The nanobody covered a largely helical face of the globin domain of Ascaris suum extracellular globin, where nonpolar side chains lay among charged ones, together with a loop near the domain's N-terminus. All structures and outcomes here were predicted by a model, and none was measured.

Target sequence: CMRSLQHIDIGHSETAKQNGIDLYKHMFENYPSMREAFKDRENYTAEDVQKDPFFVKQGQRILLACHLLCASYDDEETFHMYVHELMERHERLGVQLPDQHWTDFWKLFEEFLEKKSHLCEHTKHAWAVIGKEFAYEATRHGK

Starting nanobody: EVQLVESGGGVVQPGGSLRLSCAASGFTIRKYVLYWYRQAAGIERELIASIYRNGPTYYVDSVKGRFTISRDNSENTMYLQMNSLRAEDTGLYYCTALRIRYKPPGRLELSEYWGQGTLVTVSS

Backbone model:
Amino acid sequence: CMRSLQHIDIGHSETAKQNGIDLYKHMFENYPSMREAFKDRENYTAEDVQKDPFFVKQGQRILLACHLLCASYDDEETFHMYVHELMERHERLGVQLPDQHWTDFWKLFEEFLEKKSHLCEHTKHAWAVIGKEFAYEATRHGK
Amino acid sequence: EVQLVESGGGVVQPGGSLRLSCAASGFTIRKYVLYWYRQAAGIERELIASIYRNGPTYYVDSVKGRFTISRDNSENTMYLQMNSLRAEDTGLYYCTALRIRYKPPGRLELSEYWGQGTLVTVSS
């Protein structure tokens, strides 16, 4: 079983938009410390996330980023360059996240994928590997 | 021909040390996450140490502080330094190499190589 993102539409369809929204609903319900990155939205419920158009765009961006991370993984230089570009984007937006947020995101993402489809052990292992390398590179950014 | 070959196993007294080597041929280890597993008689294989492409290492609690995994991409070899050995460390030790590739339209494909194992016996 080698399928990972095939069941998660990331385009412009209503299903794709809802997938992105669902990821953020999961984050806001289950990872309250991560809400701190969302100025003026720190106290949102999942219902608030569902209603705010901001999370349609944020959802599309984050799912595309996850797709690009796995697509680039085997080209180490490209993968690292993209991780650092993502960190630079957060810096330009004035977002400073503790190192633990980058580690916790991949646990959150695996939980989200499991809700959307059953993941085989090989797929879970692959995402765990990608996530650990991402988190390590992210925590080294600027250092 | 692709191979991983472990060496350095043997018989050692409790409290002793061994250094295991895992040499790769037919491929380069640079793109691979590398692991050591061990298998005691009658027990399932246990992942005990890992080292990722960009350097981070991870250990199970039972070996943490005593074992050190390392890699040398230029020598195409990885190592396991085993210190303060205990009787419970006795077993067959395997090295593995894992590579993850993306296959459109969103499939992750794993390639995994295994060595044949080297025996470590800790006895007085």
């Amino acid at each position: 079983c080698m399928r990972s993102l095939q069941h998660i539409d990331i385009g412009h369809s209503e299903t794709a938009k809802q997938n992105g929204i669902d990821l953020y609903k999961h984050m806001f319900e289950n990872y309250p410390s991560m809400r701190e990155a969302f100025k003026d939205r720190e106290n949102y419920t999942a219902e608030d996330v569902q209603k705010d158009p901001f999370f349609v765009k944020q959802g599309q961006r984050i799912l595309l980023a996850c797709h690009l991370l796995c697509a680039s993984y085997d080209d180490e230089e490209t993968f690292h360059m993209y991780v650092h570009e993502l960190m630079e984007r957060h810096e330009r937006l004035g977002v400073q996240l503790p190192d633990q947020h980058w580690t916790d995101f991949w646990k959150l993402f695996e939980e989200f994928l499991e809700k959307k489809s059953h993941l085989c052990e090989h797929t879970k292992h692959a995402w765990a590997v990608i996530g650990k390398e991402f988190a390590y590179e992210a925590t080294r950014h600027g250092k | 021909e692709v191979q991983l070959v472990e060496s350095g196993g043997g018989v050692v007294q409790p409290g002793g040390s061994l250094r295991l080597s895992c040499a790769a041929s037919g491929f380069t280890i640079r793109k691979y996450v590398l692991y050591w597993y061990r298998q005691a008689a009658g027990i399932e294989r246990e992942l005990i140490a890992s080292i990722y492409r960009n350097g981070p290492t991870y250990y199970v609690d039972s070996v943490k502080g005593r074992f050190t995994i390392s890699r040398d991409n230029s020598e195409n070899t990885m190592y396991l330094q085993m210190n303060s050995l205990r009787a419970e460390d006795t077993g067959l030790y395997y090295c593995t190499a894992l590579r993850i590739r993306y296959k459109p339209p969103g499939r992750l494909e794993l390639s995994e190589y295994w060595g044949q194992g080297t025996l470590v016996t800790v006895s007085s």

Numbering is sequential along each chain, with no antibody scheme. At the start, the binder's CDR3 ran from the target helix bearing Ala126 and Ile130 to the N-terminal segment. CDR2 lay around target Glu133, and CDR1 reached target Asp74.

## Candidate 1: E109I

E109I, in CDR3, was predicted to be tolerated but brought no gain, so the start remained the running best. Binder Glu109 had rested against target Met2, which the isoleucine only grazed. The carboxylate had formed no salt bridge, which may be why it was dispensable.

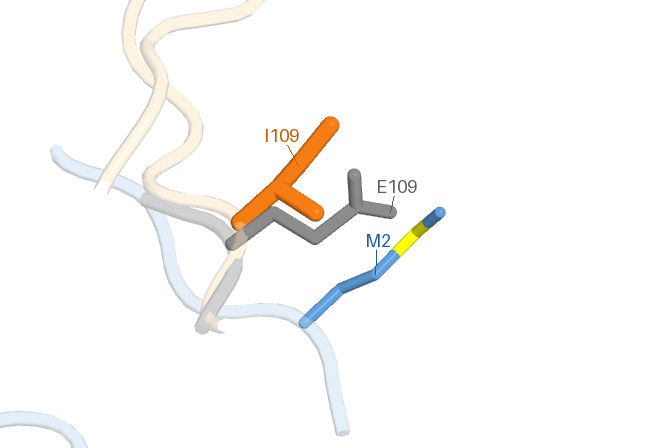
E109I beside target Met2, with the old side chain gray, the new one orange and the target blue. Here and below, any dashes link polar atoms that lie close in one sampled model; only those that persist from model to model count as bonds in the text.

## Candidate 2: R53L/P56L/R107G/L110V

With R53L/P56L in CDR2 and R107G/L110V in CDR3, the modelled interface deteriorated sharply, and the set was dropped. Binder Arg53 had hydrogen-bonded to target Tyr73 and formed a salt bridge with Glu133, whereas leucine merely lay against Tyr73. Binder Leu56 added contact with target Lys132, but the smaller Gly107 and Val110 hardly reached the target. Lost polar bonds and looser packing could both have contributed.

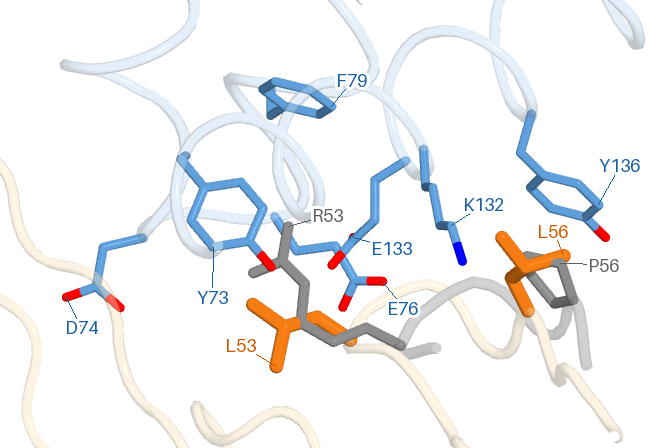
R53L/P56L with target Tyr73, Glu76, Lys132, Glu133 and Tyr136.

## Candidate 3: R53K/Y102S/L108S/L110E

The R53K/Y102S/L108S/L110E candidate was far less likely to bind, by the model, and was discarded. It could not be placed reliably on the target, so only the old contacts offered clues. Binder Leu108 had nestled among target Cys70, Ala126, Trp127 and Ile130, with binder Leu110 nearby on Ala126. Serine and glutamate would suit that nonpolar surface poorly, although no single change could be blamed.

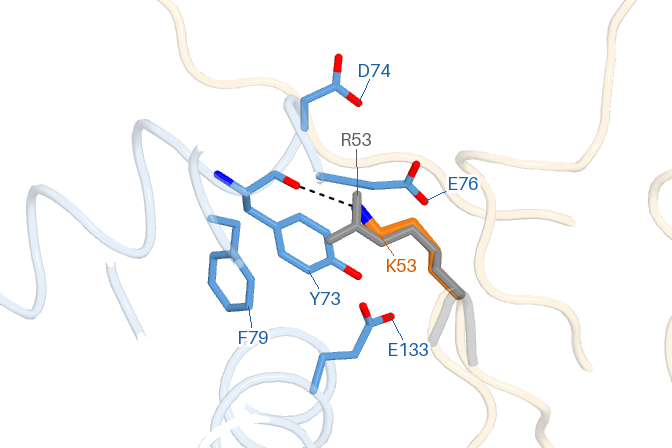
R53K with target Tyr73, Asp74, Glu76 and Glu133.

## Candidate 4: Y102S

Alone, the CDR3 change Y102S left predicted binding about the same and was not kept. Serine still touched target Cys70 and Ala71, as the tyrosine had. The ring therefore seemed unnecessary in the starting design, and its loss alone could not account for the previous result.

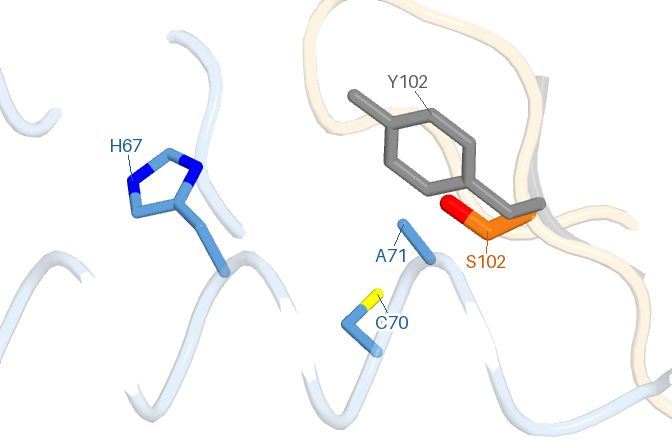
Y102S near target His67, Cys70 and Ala71.

## Candidate 5: L98P

L98P, near the base of CDR3, was predicted to weaken binding and was rejected. Leucine had leaned on target His125, whereas proline made only glancing contact. Binder Lys31 also lost its hydrogen bond and salt bridge to target Asp74. Proline restricts the backbone and lacks an amide hydrogen, so it may have shifted how the loops sat.

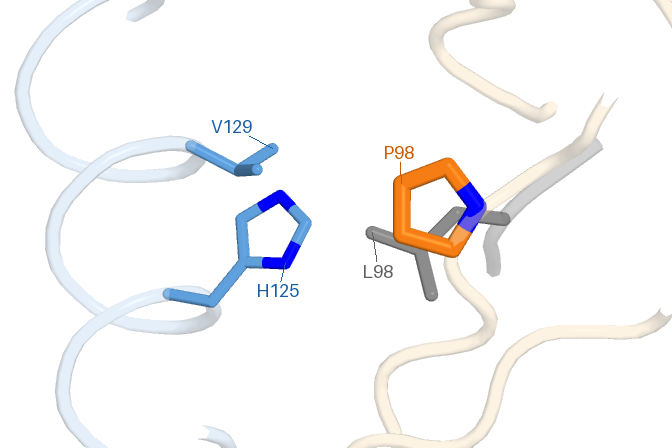
L98P beside target His125 and Val129.

## Candidate 6: P56L/P105G/G106L/L110I

The modelled interface improved with P56L/P105G/G106L/L110I, which became the running best. In CDR3, Gly106 had offered only a backbone hydrogen bond to target Leu5. Leu106 instead reached into a mostly hydrophobic pocket formed by target Ile8, Ile10, Cys66, His67, Phe109 and Leu113. Next door, binder Gly105 traded proline's contact with target Gln6 for a backbone hydrogen bond to Ile8.

Binder Leu56 stayed against target Tyr136, and Ile110 against target His122 and Ala126. Burying Leu106, perhaps helped by a more flexible neighbour, seemed the likeliest explanation, but the changes were not tested separately.

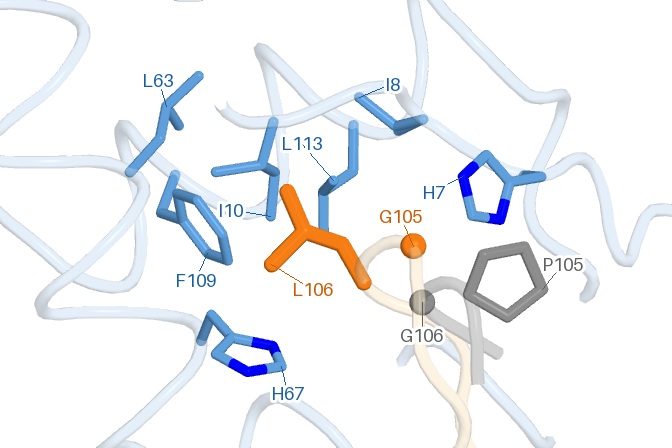
G106L/P105G among target Ile8, Ile10, His67, Phe109 and Leu113, with the old binder laid onto the new pose.

## Candidate 7: R53L/Y102H/R107N/I110V

R53L/Y102H/R107N/I110V was predicted to be damaging, so the running best stood. Binder Leu53 could not keep arginine's salt bridge to target Glu133, and binder Lys31 lost its own to Asp74. His102 lacked the hydrogen bond that binder Tyr102 had by then formed with target His67. Binder Asn107 and Val110 made new hydrogen bonds to the target's N-terminal segment, apparently too little to compensate.

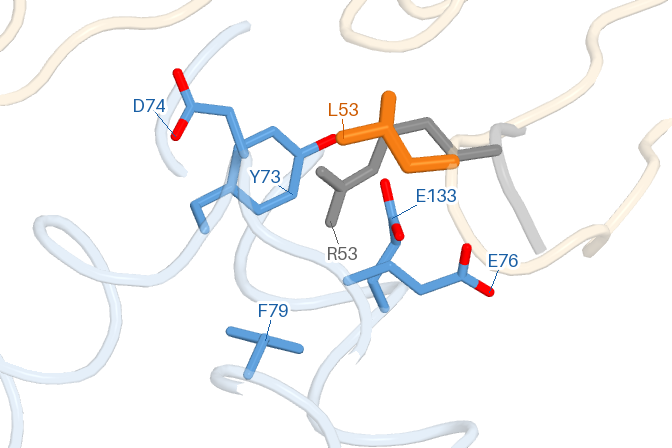
R53L with target Tyr73, Asp74, Glu76 and Glu133.

## Candidate 8: Y58E

Y58E, in CDR2, was predicted to strengthen binding slightly and was carried forward. In the running best, Tyr58 had no consistent contact with the target. Glutamate lay against target Lys132 and formed a salt bridge with it. Charge pairs at the edge of an interface compete with water, which might explain the modest gain.

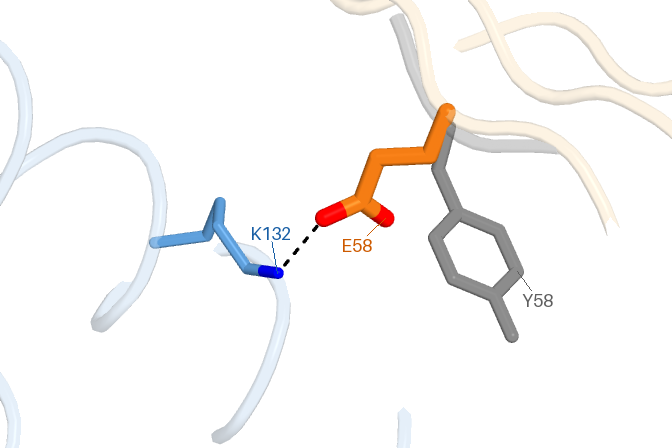
Y58E beside target Lys132.

## Candidate 9: Y52F/Y102F

Removing the hydroxyls in Y52F/Y102F made the nanobody less likely to bind, by the model, and neither change was kept. In CDR2, Phe52 preserved the contacts with target Val129, Lys132 and Glu133. Binder Phe102 lost the hydrogen bond to target His67 and moved toward Leu5, Trp127 and Ile130, while binder Gly105 and Leu106 both let go of target Ile8. The Tyr102 hydroxyl may have helped position the remodelled CDR3, though a cost from Y52F could not be excluded.

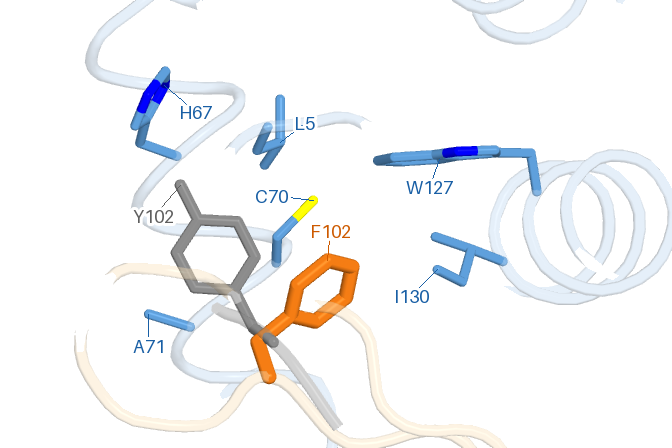
Y102F among target Leu5, His67, Cys70, Trp127 and Ile130.

## Candidate 10: K103S

K103S, in CDR3, probably weakened predicted binding and was left behind. Lysine had no lasting partner, whereas serine hydrogen-bonded to target Arg3, and binder Arg101 gained a salt bridge to target Asp74. These added contacts did not explain the result.

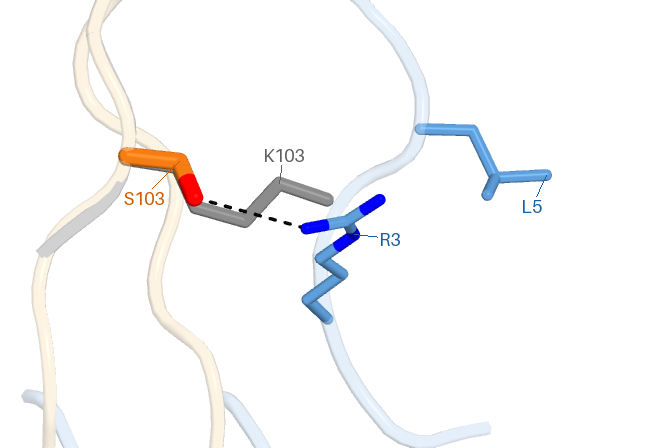
K103S near target Arg3 and Leu5.

## Candidate 11: I100M

I100M was predicted to be severely damaging, leaving the running best unchanged. In CDR3, Ile100 had sat among target Tyr73, Ala126, Val129 and Ile130. Methionine kept the others but lost Ile130. Farther off, binder Leu56 parted from target Tyr136, and binder Glu112 lost its hydrogen bond to His122. The site seemed to need isoleucine's compact, branched shape, for which a longer, flexible hydrophobic chain was a poor substitute.

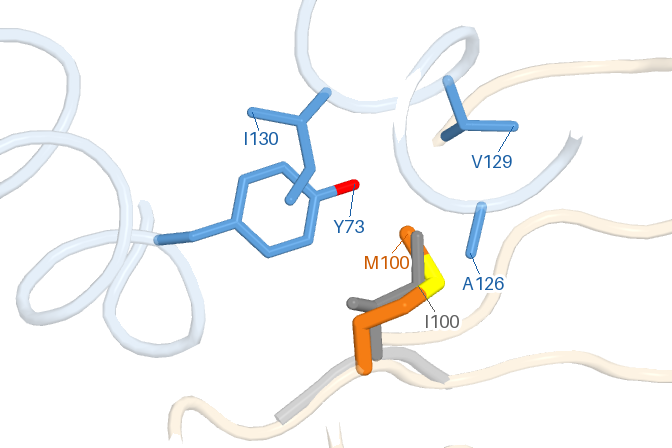
I100M among target Tyr73, Ala126, Val129 and Ile130.

## Candidate 12: P104G/S111T

The CDR3 pair P104G/S111T was predicted to be slightly advantageous and entered the running best. The backbone of Pro104 had hydrogen-bonded to target His7, which glycine only brushed. Neither serine nor threonine at binder position 111 engaged the target consistently, and binder Leu106 lost contact with target His67. Glycine may have eased strain in the loop, but the contacts gave no reason for the gain.

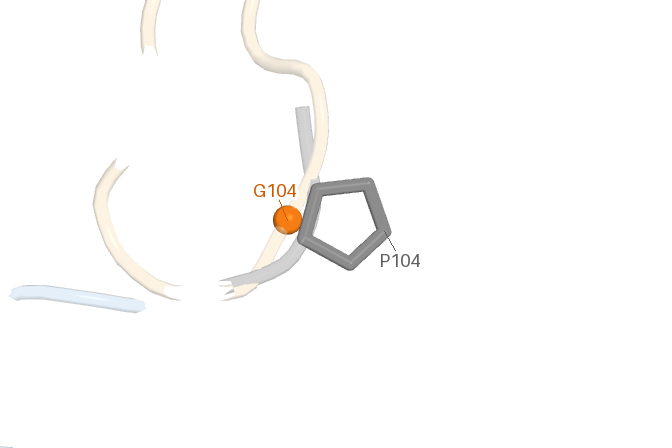
P104G in the binder, with no target residue close enough to be drawn.

## Candidate 13: I110P/E112S

I110P/E112S made no appreciable difference to predicted binding and was not adopted. Binder Pro110 kept isoleucine's contacts with target His122 and Ala126 and added Met2, while Ser112 gave up glutamate's hydrogen bond to His122. Gains and losses at this end of CDR3 may have cancelled, or each may have mattered little.

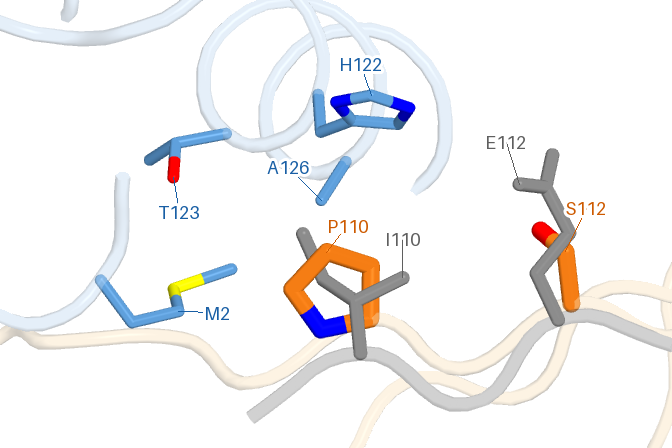
I110P/E112S with target Met2, His122, Thr123 and Ala126.

## Candidate 14: R53L/R107S

Under R53L/R107S the modelled interface deteriorated, and the running best was retained. Binder Ser107 exchanged arginine's contacts along target Leu5, Gln6 and His7 for a hydrogen bond to the Ser4 backbone. Binder Leu53 fitted against target Tyr73, Asp74, Glu76 and Glu133, but the salt bridge to Glu133 disappeared again, as did that between binder Lys31 and target Asp74. Leucine seemed a poor match for this acidic patch, although R53L was never tested alone.

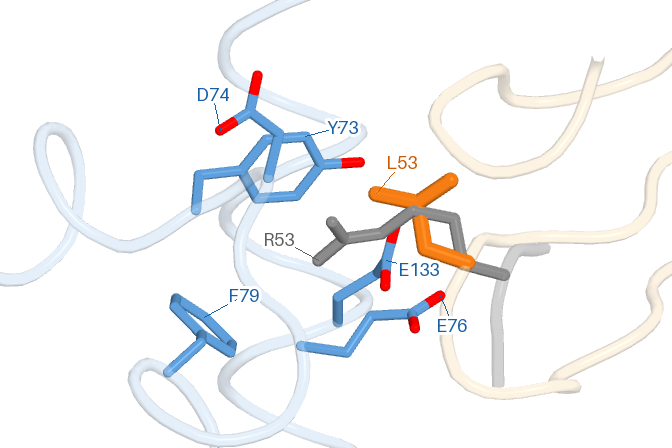
R53L beside target Tyr73, Asp74, Glu76, Phe79 and Glu133.

## The final design

Candidate 12 was the overall best and was far more likely to bind, by the model, than the start. It carried P56L/Y58E/P104G/P105G/G106L/L110I/S111T.

Final nanobody: EVQLVESGGGVVQPGGSLRLSCAASGFTIRKYVLYWYRQAAGIERELIASIYRNGLTEYVDSVKGRFTISRDNSENTMYLQMNSLRAEDTGLYYCTALRIRYKGGLRLEITEYWGQGTLVTVSS

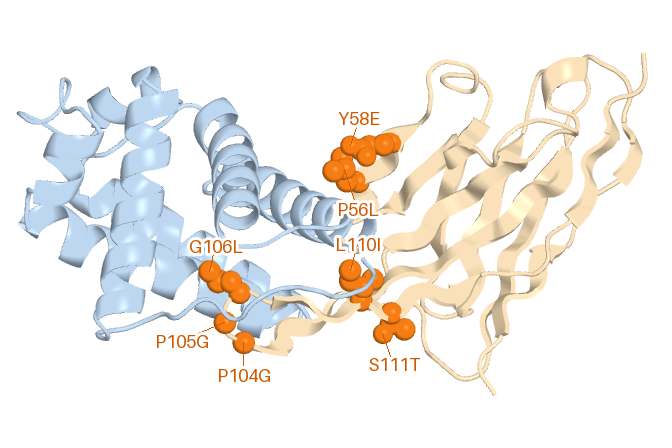
The whole final complex, with the target pale blue, the binder pale orange and side chains that differ from the start as orange spheres.

## What this target wants

The predictions favored a hydrophobic core supplied by CDR3: branched Ile100 against target Tyr73 and Ile130, Leu108 against target Trp127, and Leu106 in the pocket by target Ile8 and Phe109, preceded by glycines. Binder Leu98 appeared to support this arrangement, and a nonpolar residue at binder position 110 covered target Ala126. Binder Tyr102 was replaceable at first, but its bond to target His67 seemed useful once the loop had changed.

Around that core, they favored complementary charges: binder Arg53 opposite target Glu133, binder Lys31 and Arg99 opposite target Asp74, and binder Glu58 opposite target Lys132.

They argued against methionine at binder position 100, proline at 98 and probably serine at 103. Combinations that replaced Arg53, made positions 108 and 110 polar, or stripped the hydroxyls from Tyr52 and Tyr102 were also disfavored. Extra hydrogen bonds to the target's N-terminal segment were not enough by themselves to improve predicted binding.